# A minibinder against a Bacteroidota NUDIX domain protein

The surface that this minibinder covers on its target, a NUDIX domain-containing protein from Bacteroidota, is built from strands and neighbouring loops, with hydrophobic side chains lying among charged ones. All structures and binding effects described here are inferred by computation, not observed in experiments.

Target sequence: MEIKKFNIRVYGIVIHNKHVLLTDEFRLGMRMTKFPGGGLEFGEGTAHCLEREFREEIGQNIEIKEHIYTTDFFQPTRLLAEPQQLISIYYRVELRDYQRVPVSKKAFDFRELKEGVQSFRWIPLVDLKKETLTFPIDQKVIDIIKEKYFDEGSQV

Starting binder: QDRLGEDGMTPEEKERDKRLRERFKELSKELKEALKRTGNDQDDPEVDALASEMEEIAKQLMY

In silico complex, binder last:
Amino acid sequence: MEIKKFNIRVYGIVIHNKHVLLTDEFRLGMRMTKFPGGGLEFGEGTAHCLEREFREEIGQNIEIKEHIYTTDFFQPTRLLAEPQQLISIYYRVELRDYQRVPVSKKAFDFRELKEGVQSFRWIPLVDLKKETLTFPIDQKVIDIIKEKYFDEGSQV
Amino acid sequence: QDRLGEDGMTPEEKERDKRLRERFKELSKELKEALKRTGNDQDDPEVDALASEMEEIAKQLMY
């Protein structure tokens, strides 16, 4: 089956008190762990996409800081009825109120397993690993995030 | 370089991909029925087993 479409994803890397924000989701019959964000829609730029996704998912306006990474390797997805080529774009994001994020203490803290259910959690940045994120496309950015933000003195 | 097709996959990789996608579709139907029977109970053993197998297949299809 030949790939004829791009799917551009935009994610916000939120770091606070040496923790990074993750989202656990249930979509397409699968439990998955991702960074907050989502698919770029026609008619918006990547910044508007990220603002929209955070307003929808977390209920806050955000400040978009530096670009961290855009994937530079070929990554298909063949789960959809029509195969697509993925590009993921990652920005550092600051929230207006870190204490207002509706987080859980445990992974996949869903009341019922329903399409689109979502639960957020903080994990220590030191605990962020390739295995933490469900999809291989997110593996390369982990090293970049840890390199840029791991050192206590790296915060501005 | 090994024998690769136009899409960068060997014939063996293409056949495995096809079987995985077919299995994924079967599991998706089974999971929908299991969710219906259990009231979307994520703690149900059948729901957990089906979702887990789908998740493992998805990891293989995202390369």
């Amino acid at each position: 089956m030949e790939i004829k479409k791009f799917n551009i994803r935009v994610y916000g890397i939120v770091i606070h008190n040496k923790h990074v924000l993750l989202t656990d989701e249930f979509r397409l019959g699968m439990r998955m762990t991702k960074f907050p964000g989502g698919g770029l829609e026609f008619g918006e730029g990547t910044a508007h996409c990220l603002e929209r996704e955070f307003r929808e998912e977390i209920g806050q306006n955000i400040e978009i800081k530096e670009h961290i990474y855009t994937t530079d390797f070929f990554q298909p997805t063949r789960l959809l009825a029509e195969p697509q080529q993925l590009i993921s774009i990652y920005y550092r994001v600051e929230l207006r109120d870190y204490q207002r994020v509706p987080v859980s203490k445990k992974a996949f803290d869903f009341r019922e397993l329903k399409e689109g259910v979502q639960s957020f959690r903080w994990i220590p940045l030191v605990d962020l690993k390739k295995e933490t994120l469900t999809f291989p496309i997110d593996q390369k950015v982990i090293d970049i995030i840890k390199e840029k933000y791991f050192d206590e003195g790296s915060q501005v | 370089q090994d024998r690769l097709g136009e899409d960068g996959m060997t014939p063996e990789e293409k056949e495995r991909d096809k079987r995985l996608r077919e299995r994924f579709k079967e599991l998706s139907k089974e999971l929908k029925e299991a969710l219906k029977r259990t009231g979307n109970d994520q703690d149900d053993p059948e729901v957990d087993a089906l979702a887990s197998e789908m998740e493992e297949i998805a990891k293989q299809l995202m390369y």

The binder has 63 residues and two main helices. At the outset, its first helix lies against target F26, G29, M30, R78 and L113, and the connecting loop meets target F110, E112 and L113. The second helix passes target R31 and ends near target L79 and F135. Each mutant is compared with the baseline, the best design up to that point. Residues belong to the binder unless attributed to the target.

## R21A/S52W

For the R21A/S52W variant, predicted affinity declines. Alanine removes a positive charge near target R78 but also most of the packing there. In the second helix, tryptophan gives up the serine's hydrogen bond to target R31 and scarcely reaches that residue, so its bulk seems to offer little compensation.

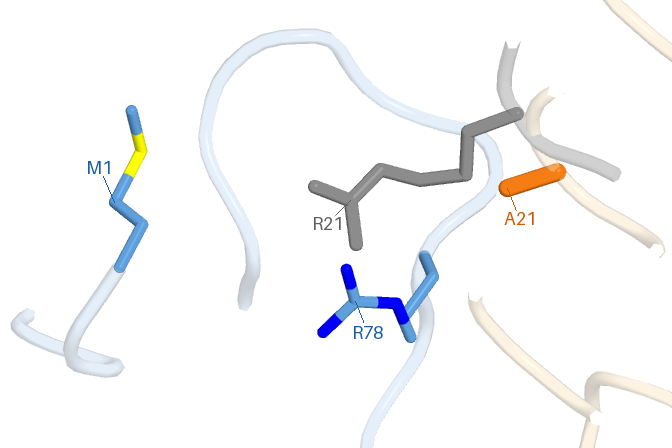
R21A near target M1 and R78, with the old side chain in gray, the new one in orange and target residues in blue. Here and below, any dashes link polar atoms that lie close in one sampled model; only those that persist from model to model count as bonds in the text.

## N40D/K59R

Following N40D/K59R, the binder is expected to bind far less tightly. Loop residue N40 packs against target E112 and forms a backbone hydrogen bond with target L113. Aspartate loses both and puts a negative charge beside the glutamate, which plausibly repels it. R59 only grazes the region around target T134.

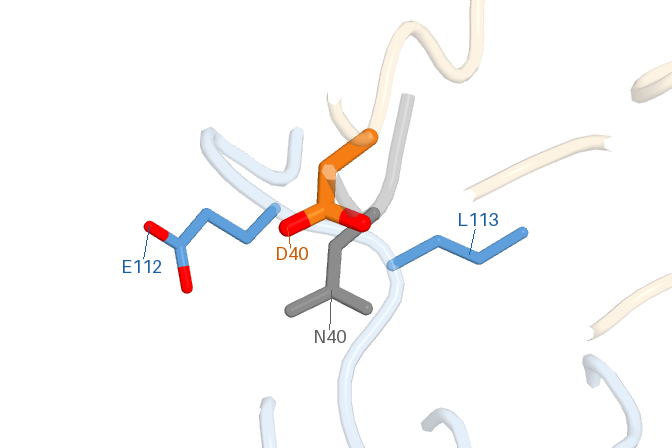
N40D beside target E112 and L113.

## F24Y/S52D

In the presence of F24Y/S52D, modelled binding appears greatly diminished. The baseline has F24 against target M30 and S52 bonded to target R31. Both replacements are more polar, but the mutant has no reliable docked structure, so contacts cannot explain the loss.

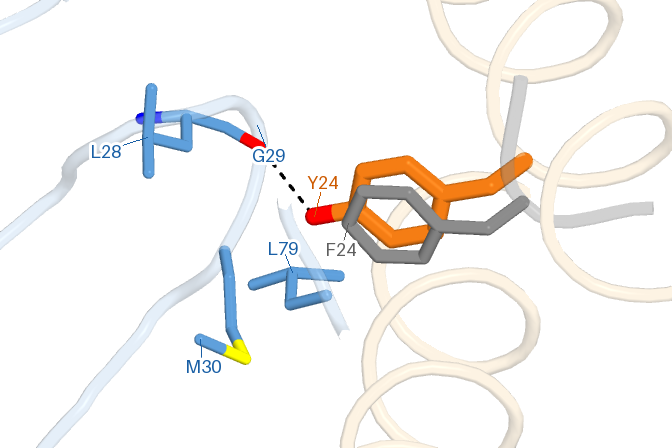
F24Y with target L28, G29, M30 and L79.

## M9E/M54F

For M9E/M54F, computed affinity holds roughly steady. Glutamate largely withdraws from target R78, where M9 packs. F54 keeps the contact with target G29 and adds target M30, while F24 loses M30, suggesting that one aromatic contact simply replaces another.

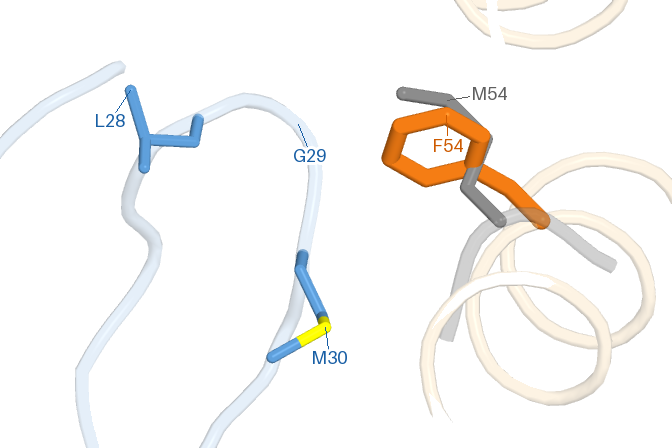
M54F with target L28, G29 and M30.

## F24S/E55Y

After F24S/E55Y, the binder is predicted to bind less tightly. Serine cannot maintain the ring's packing on target M30. Y55 rests against target R31 and T134 but lacks the glutamate's M30 contact, its salt bridge to R31 and its hydrogen bond to the R31 backbone. Either mutation could be responsible.

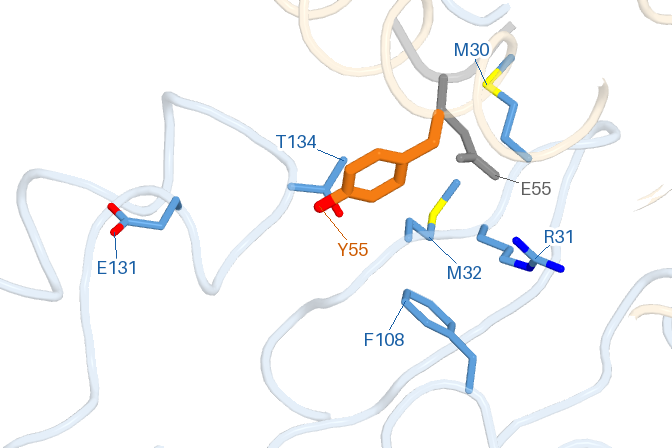
E55Y among target M30, R31, M32 and T134.

## A51E/Y63L

With A51E/Y63L, predicted binding appears sharply diminished. A larger, charged residue replaces an alanine lying just off target G29 and R31, and leucine replaces the terminal tyrosine that rests on target P136. No dependable arrangement of the complex emerges, leaving the cause unresolved.

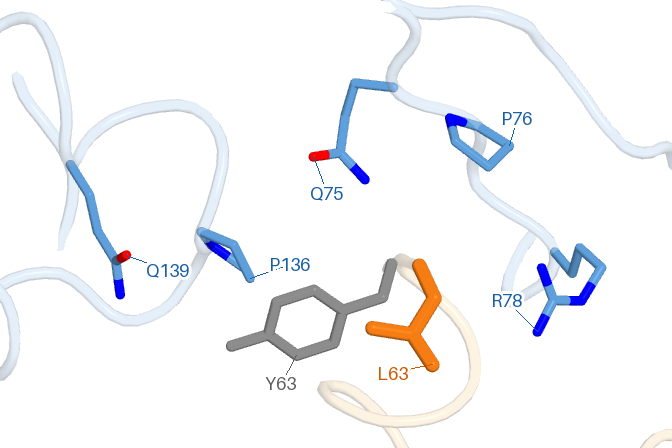
Y63L with target Q75, P76, R78 and P136.

## D7Y/M54K

For the D7Y/M54K variant, predicted affinity improves, and this mutant becomes the baseline. Position 7 has no lasting target contact before or after. Like methionine, K54 packs on target G29, but it also reaches target M30 and hydrogen-bonds to the backbone of target L28. Lysine's long aliphatic stem and polar tip probably suit this edge, although the mutation is not tested alone.

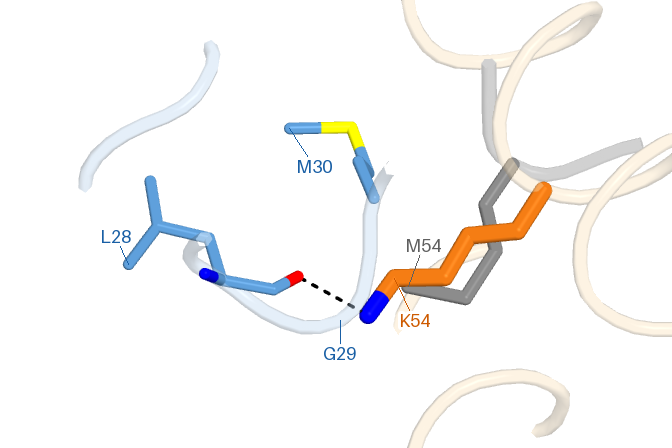
M54K beside target L28, G29 and M30.

## D2N/E6Q

Following D2N/E6Q, the binder is expected to bind about as tightly as the baseline. N2 loses the aspartate's hydrogen bond to the backbone of target F74, and Q6 merely brushes that residue. These N-terminal charges appear dispensable.

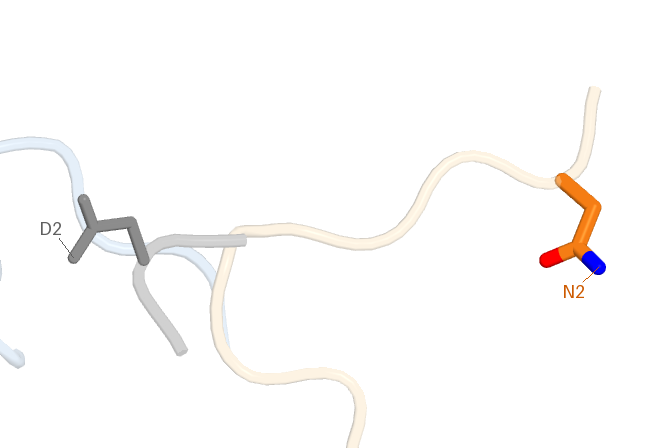
D2N, with the old binder overlaid on the new pose and no target residue near enough to show.

## E6R/Y63I

In the presence of E6R/Y63I, modelled binding appears essentially unaffected. Position 6 stays free of stable contacts despite the charge reversal. I63 leaves target P136 and only skims target R78, implying that the tyrosine's packing contributes little.

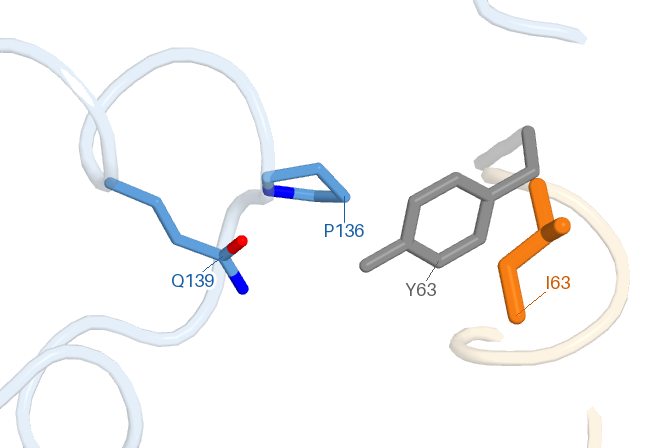
Y63I near target P136 and Q139.

## R21K/E55M

For R21K/E55M, computed affinity declines. K21 retains a positive charge but hardly meets target R78. M55 keeps target M30 and gains target T134, while the glutamate's polar links to target R31 disappear, as does the bond from S52. The new packing may not repay those losses.

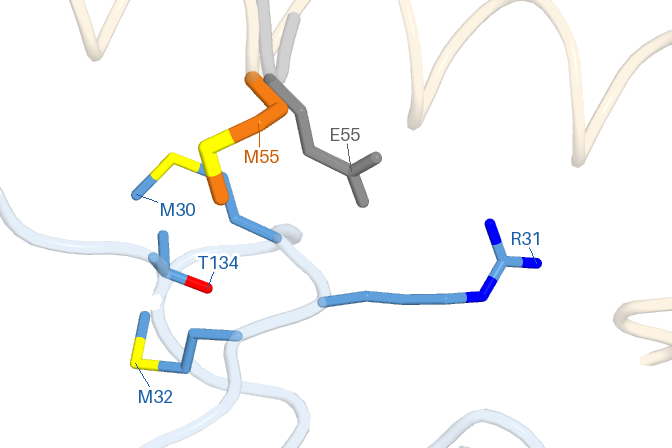
E55M with target M30, R31, M32 and T134.

## R21M/Y63L

After R21M/Y63L, the binder is predicted to bind much as the baseline does. M21 removes the like-charge pairing with target R78 to no evident benefit, and L63 takes over the packing on target P136. Since leucine is tolerated here, A51E becomes the likelier cause of the A51E/Y63L result.

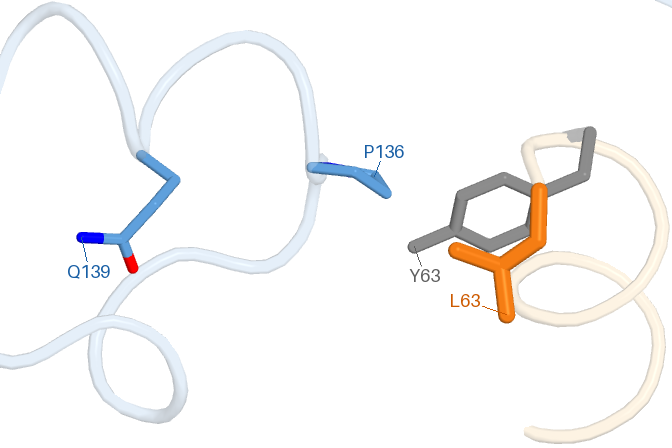
Y63L near target P136 and Q139.

## E55L/A58G

With E55L/A58G, predicted binding appears enhanced, and both mutations join the baseline. L55 exchanges the polar links to target R31 for contact with target T134, while keeping target M30. Methionine does the same with the opposite outcome, but here S52 keeps its bond to R31.

G58, like alanine, has only marginal contact with target M30 and L79. Its smaller size might let the helix settle differently, since L61 now packs on target R78 and M62 on target T77. The two mutations' contributions cannot be separated.

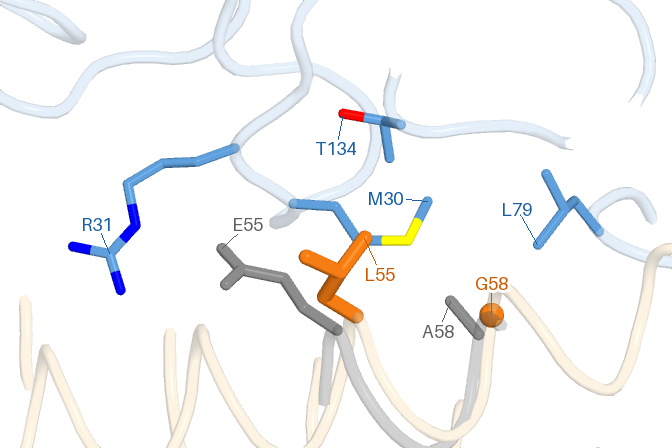
E55L/A58G with target M30, R31, L79 and T134.

## D2E/A51T

For D2E/A51T, predicted affinity stays about level. Position 2 makes no persistent contact as either acid. T51 reaches target F26, which alanine does not, but S52 loses its bond to target R31 and K54 its packing on target M30. Gain and losses may cancel.

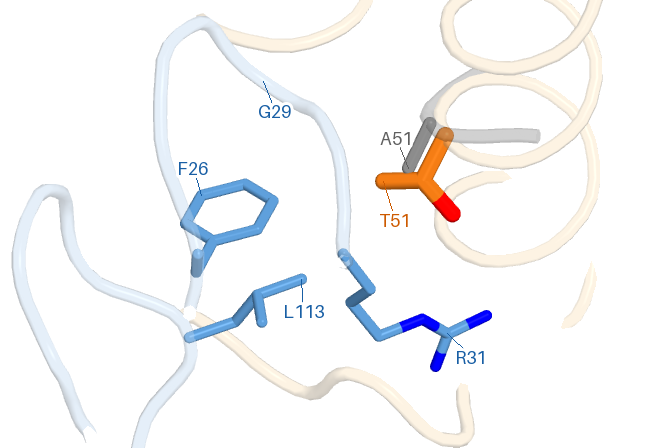
A51T among target F26, G29, R31 and L113.

## D17N/A51L

Following D17N/A51L, the binder is expected to bind less tightly. In the first helix, D17 packs on target R78 and forms a salt bridge with it, which neutral asparagine cannot retain. L51 contacts target F26, R31 and L113, yet N40 loses its backbone bond to L113 and S52 its bond to R31. Crowding and the missing charge are both plausible causes.

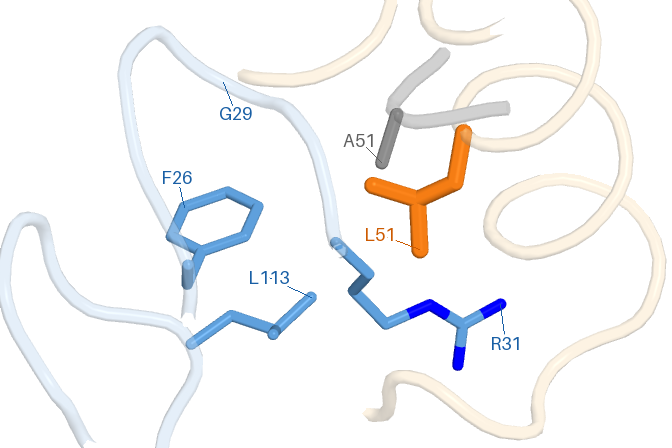
A51L among target F26, G29, R31 and L113.

## L35V/K59R

In the presence of L35V/K59R, modelled binding appears strongly diminished. The shorter valine nearly loses touch with target L113, on which leucine packs. R59 gains a hydrogen bond to the backbone of target T134, where lysine has only slight contact. Lost hydrophobic packing is a reasonable explanation, but both mutants containing K59R fare much worse, so arginine is also suspect.

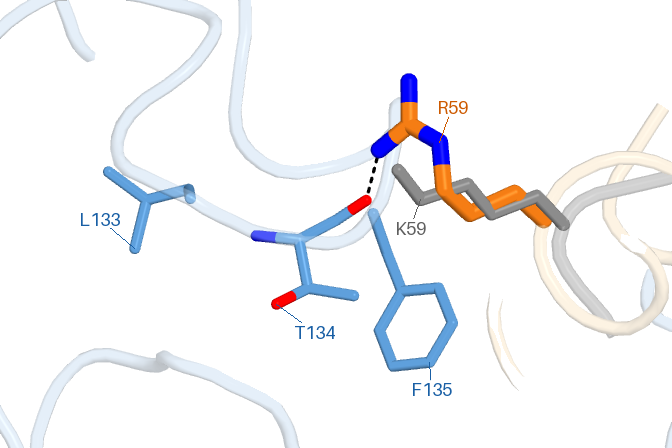
K59R beside target L133, T134 and F135.

## R16E/A51T

For R16E/A51T, computed affinity is little changed. Position 16 has no stable target contact with either charge. T51 again packs on target F26, and both it and Q42 now hydrogen-bond to target R31 as S52 lets go. The arginine seems able to switch partners without a net gain.

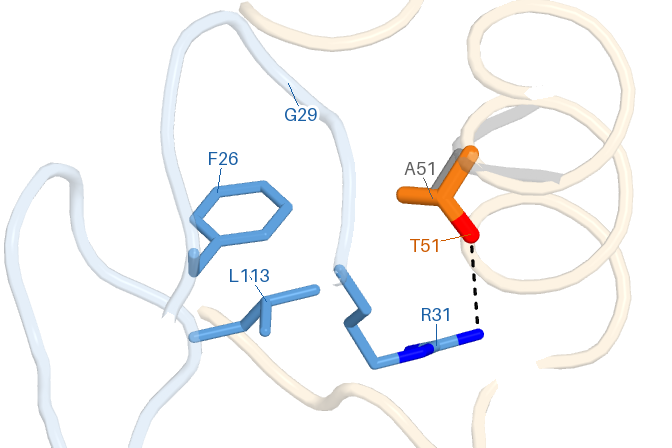
A51T with target F26, G29, R31 and L113.

## S52G/M62L

After S52G/M62L, the binder is predicted to bind less tightly. Glycine removes the hydroxyl that bonds to target R31 and may also loosen the helix. L62 preserves the methionine's packing on target T77, L79 and F135, but the backbone hydrogen bond to target Q75 is lost.

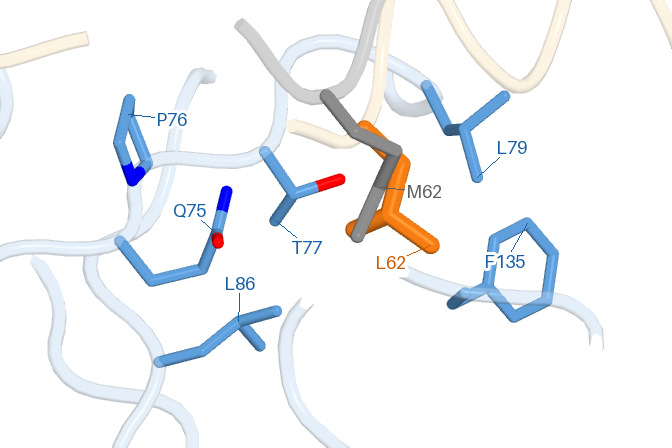
M62L among target Q75, T77, L79 and F135.

## L55I/L61A

With L55I/L61A, predicted binding appears greatly diminished. I55 keeps target M30 and T134 and adds target F135. A61 retains the backbone bond to target R78 and contact with target L79, but no longer packs on R78. That loss, or isoleucine's poorer fit to a helix, could contribute.

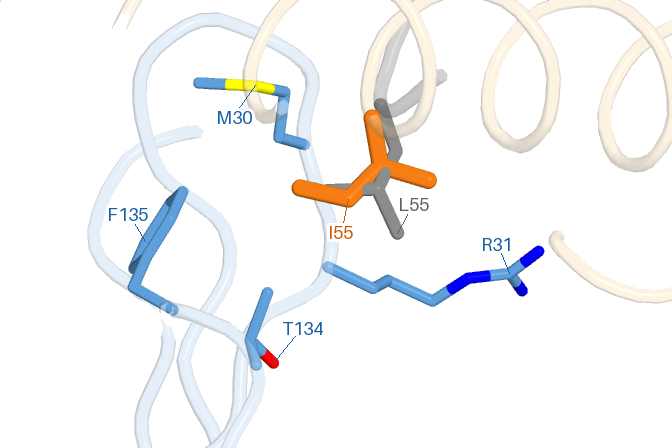
L55I with target M30, R31, T134 and F135.

## V47L/L55F

For the V47L/L55F variant, predicted affinity declines steeply. L47 packs on target L113, which valine barely reaches, and F55 meets target M30 and T134 as leucine does. However, S52 loses its bond to target R31, and M62 trades target T77 for target T134 and P136. The added bulk may displace the second helix.

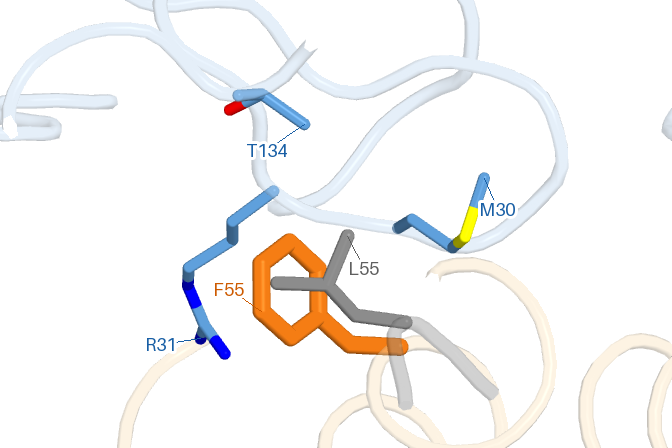
L55F with target M30, R31 and T134.

## The final design

The best design carries D7Y/M54K/E55L/A58G. It is predicted to bind far better than the starting binder, with a confidently modelled interface.

Final binder: QDRLGEYGMTPEEKERDKRLRERFKELSKELKEALKRTGNDQDDPEVDALASEKLEIGKQLMY

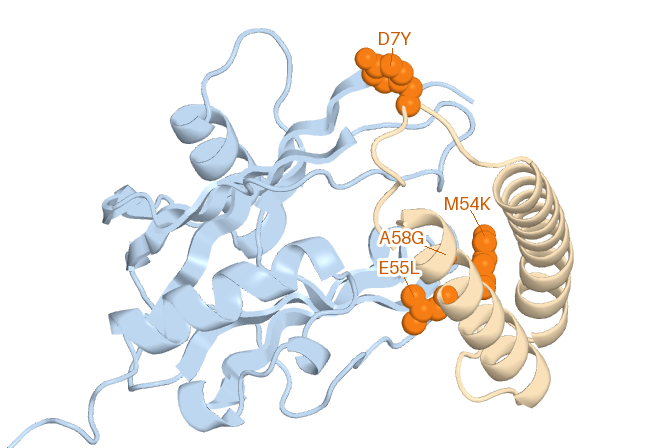
The whole final complex, with the target in pale blue, the binder in pale orange and side chains that differ from the start as orange spheres.

## What this target wants from a binder

The predictions favor a hydrophobic centre around target G29 and M30, covered by F24, L31, K54 and L55. Lysine at 54 combines packing with a bond to the target backbone. At 55, leucine paired with G58 does best, while mutants carrying other hydrophobic residues there fare worse. Since all mutations come in pairs, these individual preferences remain inferences.

Around this centre, the predictions favor complementary partners for the target's arginines: acidic D17 for R78, and acidic D48 with a small hydrogen-bonding residue such as S52 for R31. At one end, L35 supplies hydrophobic reach to target L113, while neutral, polar N40 and Q42 bond to the backbone of that target loop. At the other, long nonpolar L61 and M62 cover target T77 to L79 and F135.

The changes to avoid, on these predictions, are an acid facing target E112, shorter side chains at 35 or 61, and replacement of F24 or S52. Arginine at 59 and anything larger than threonine at 51 also warrant caution. Positions 2, 6, 16 and 63 appear tolerant but offer no predicted gain.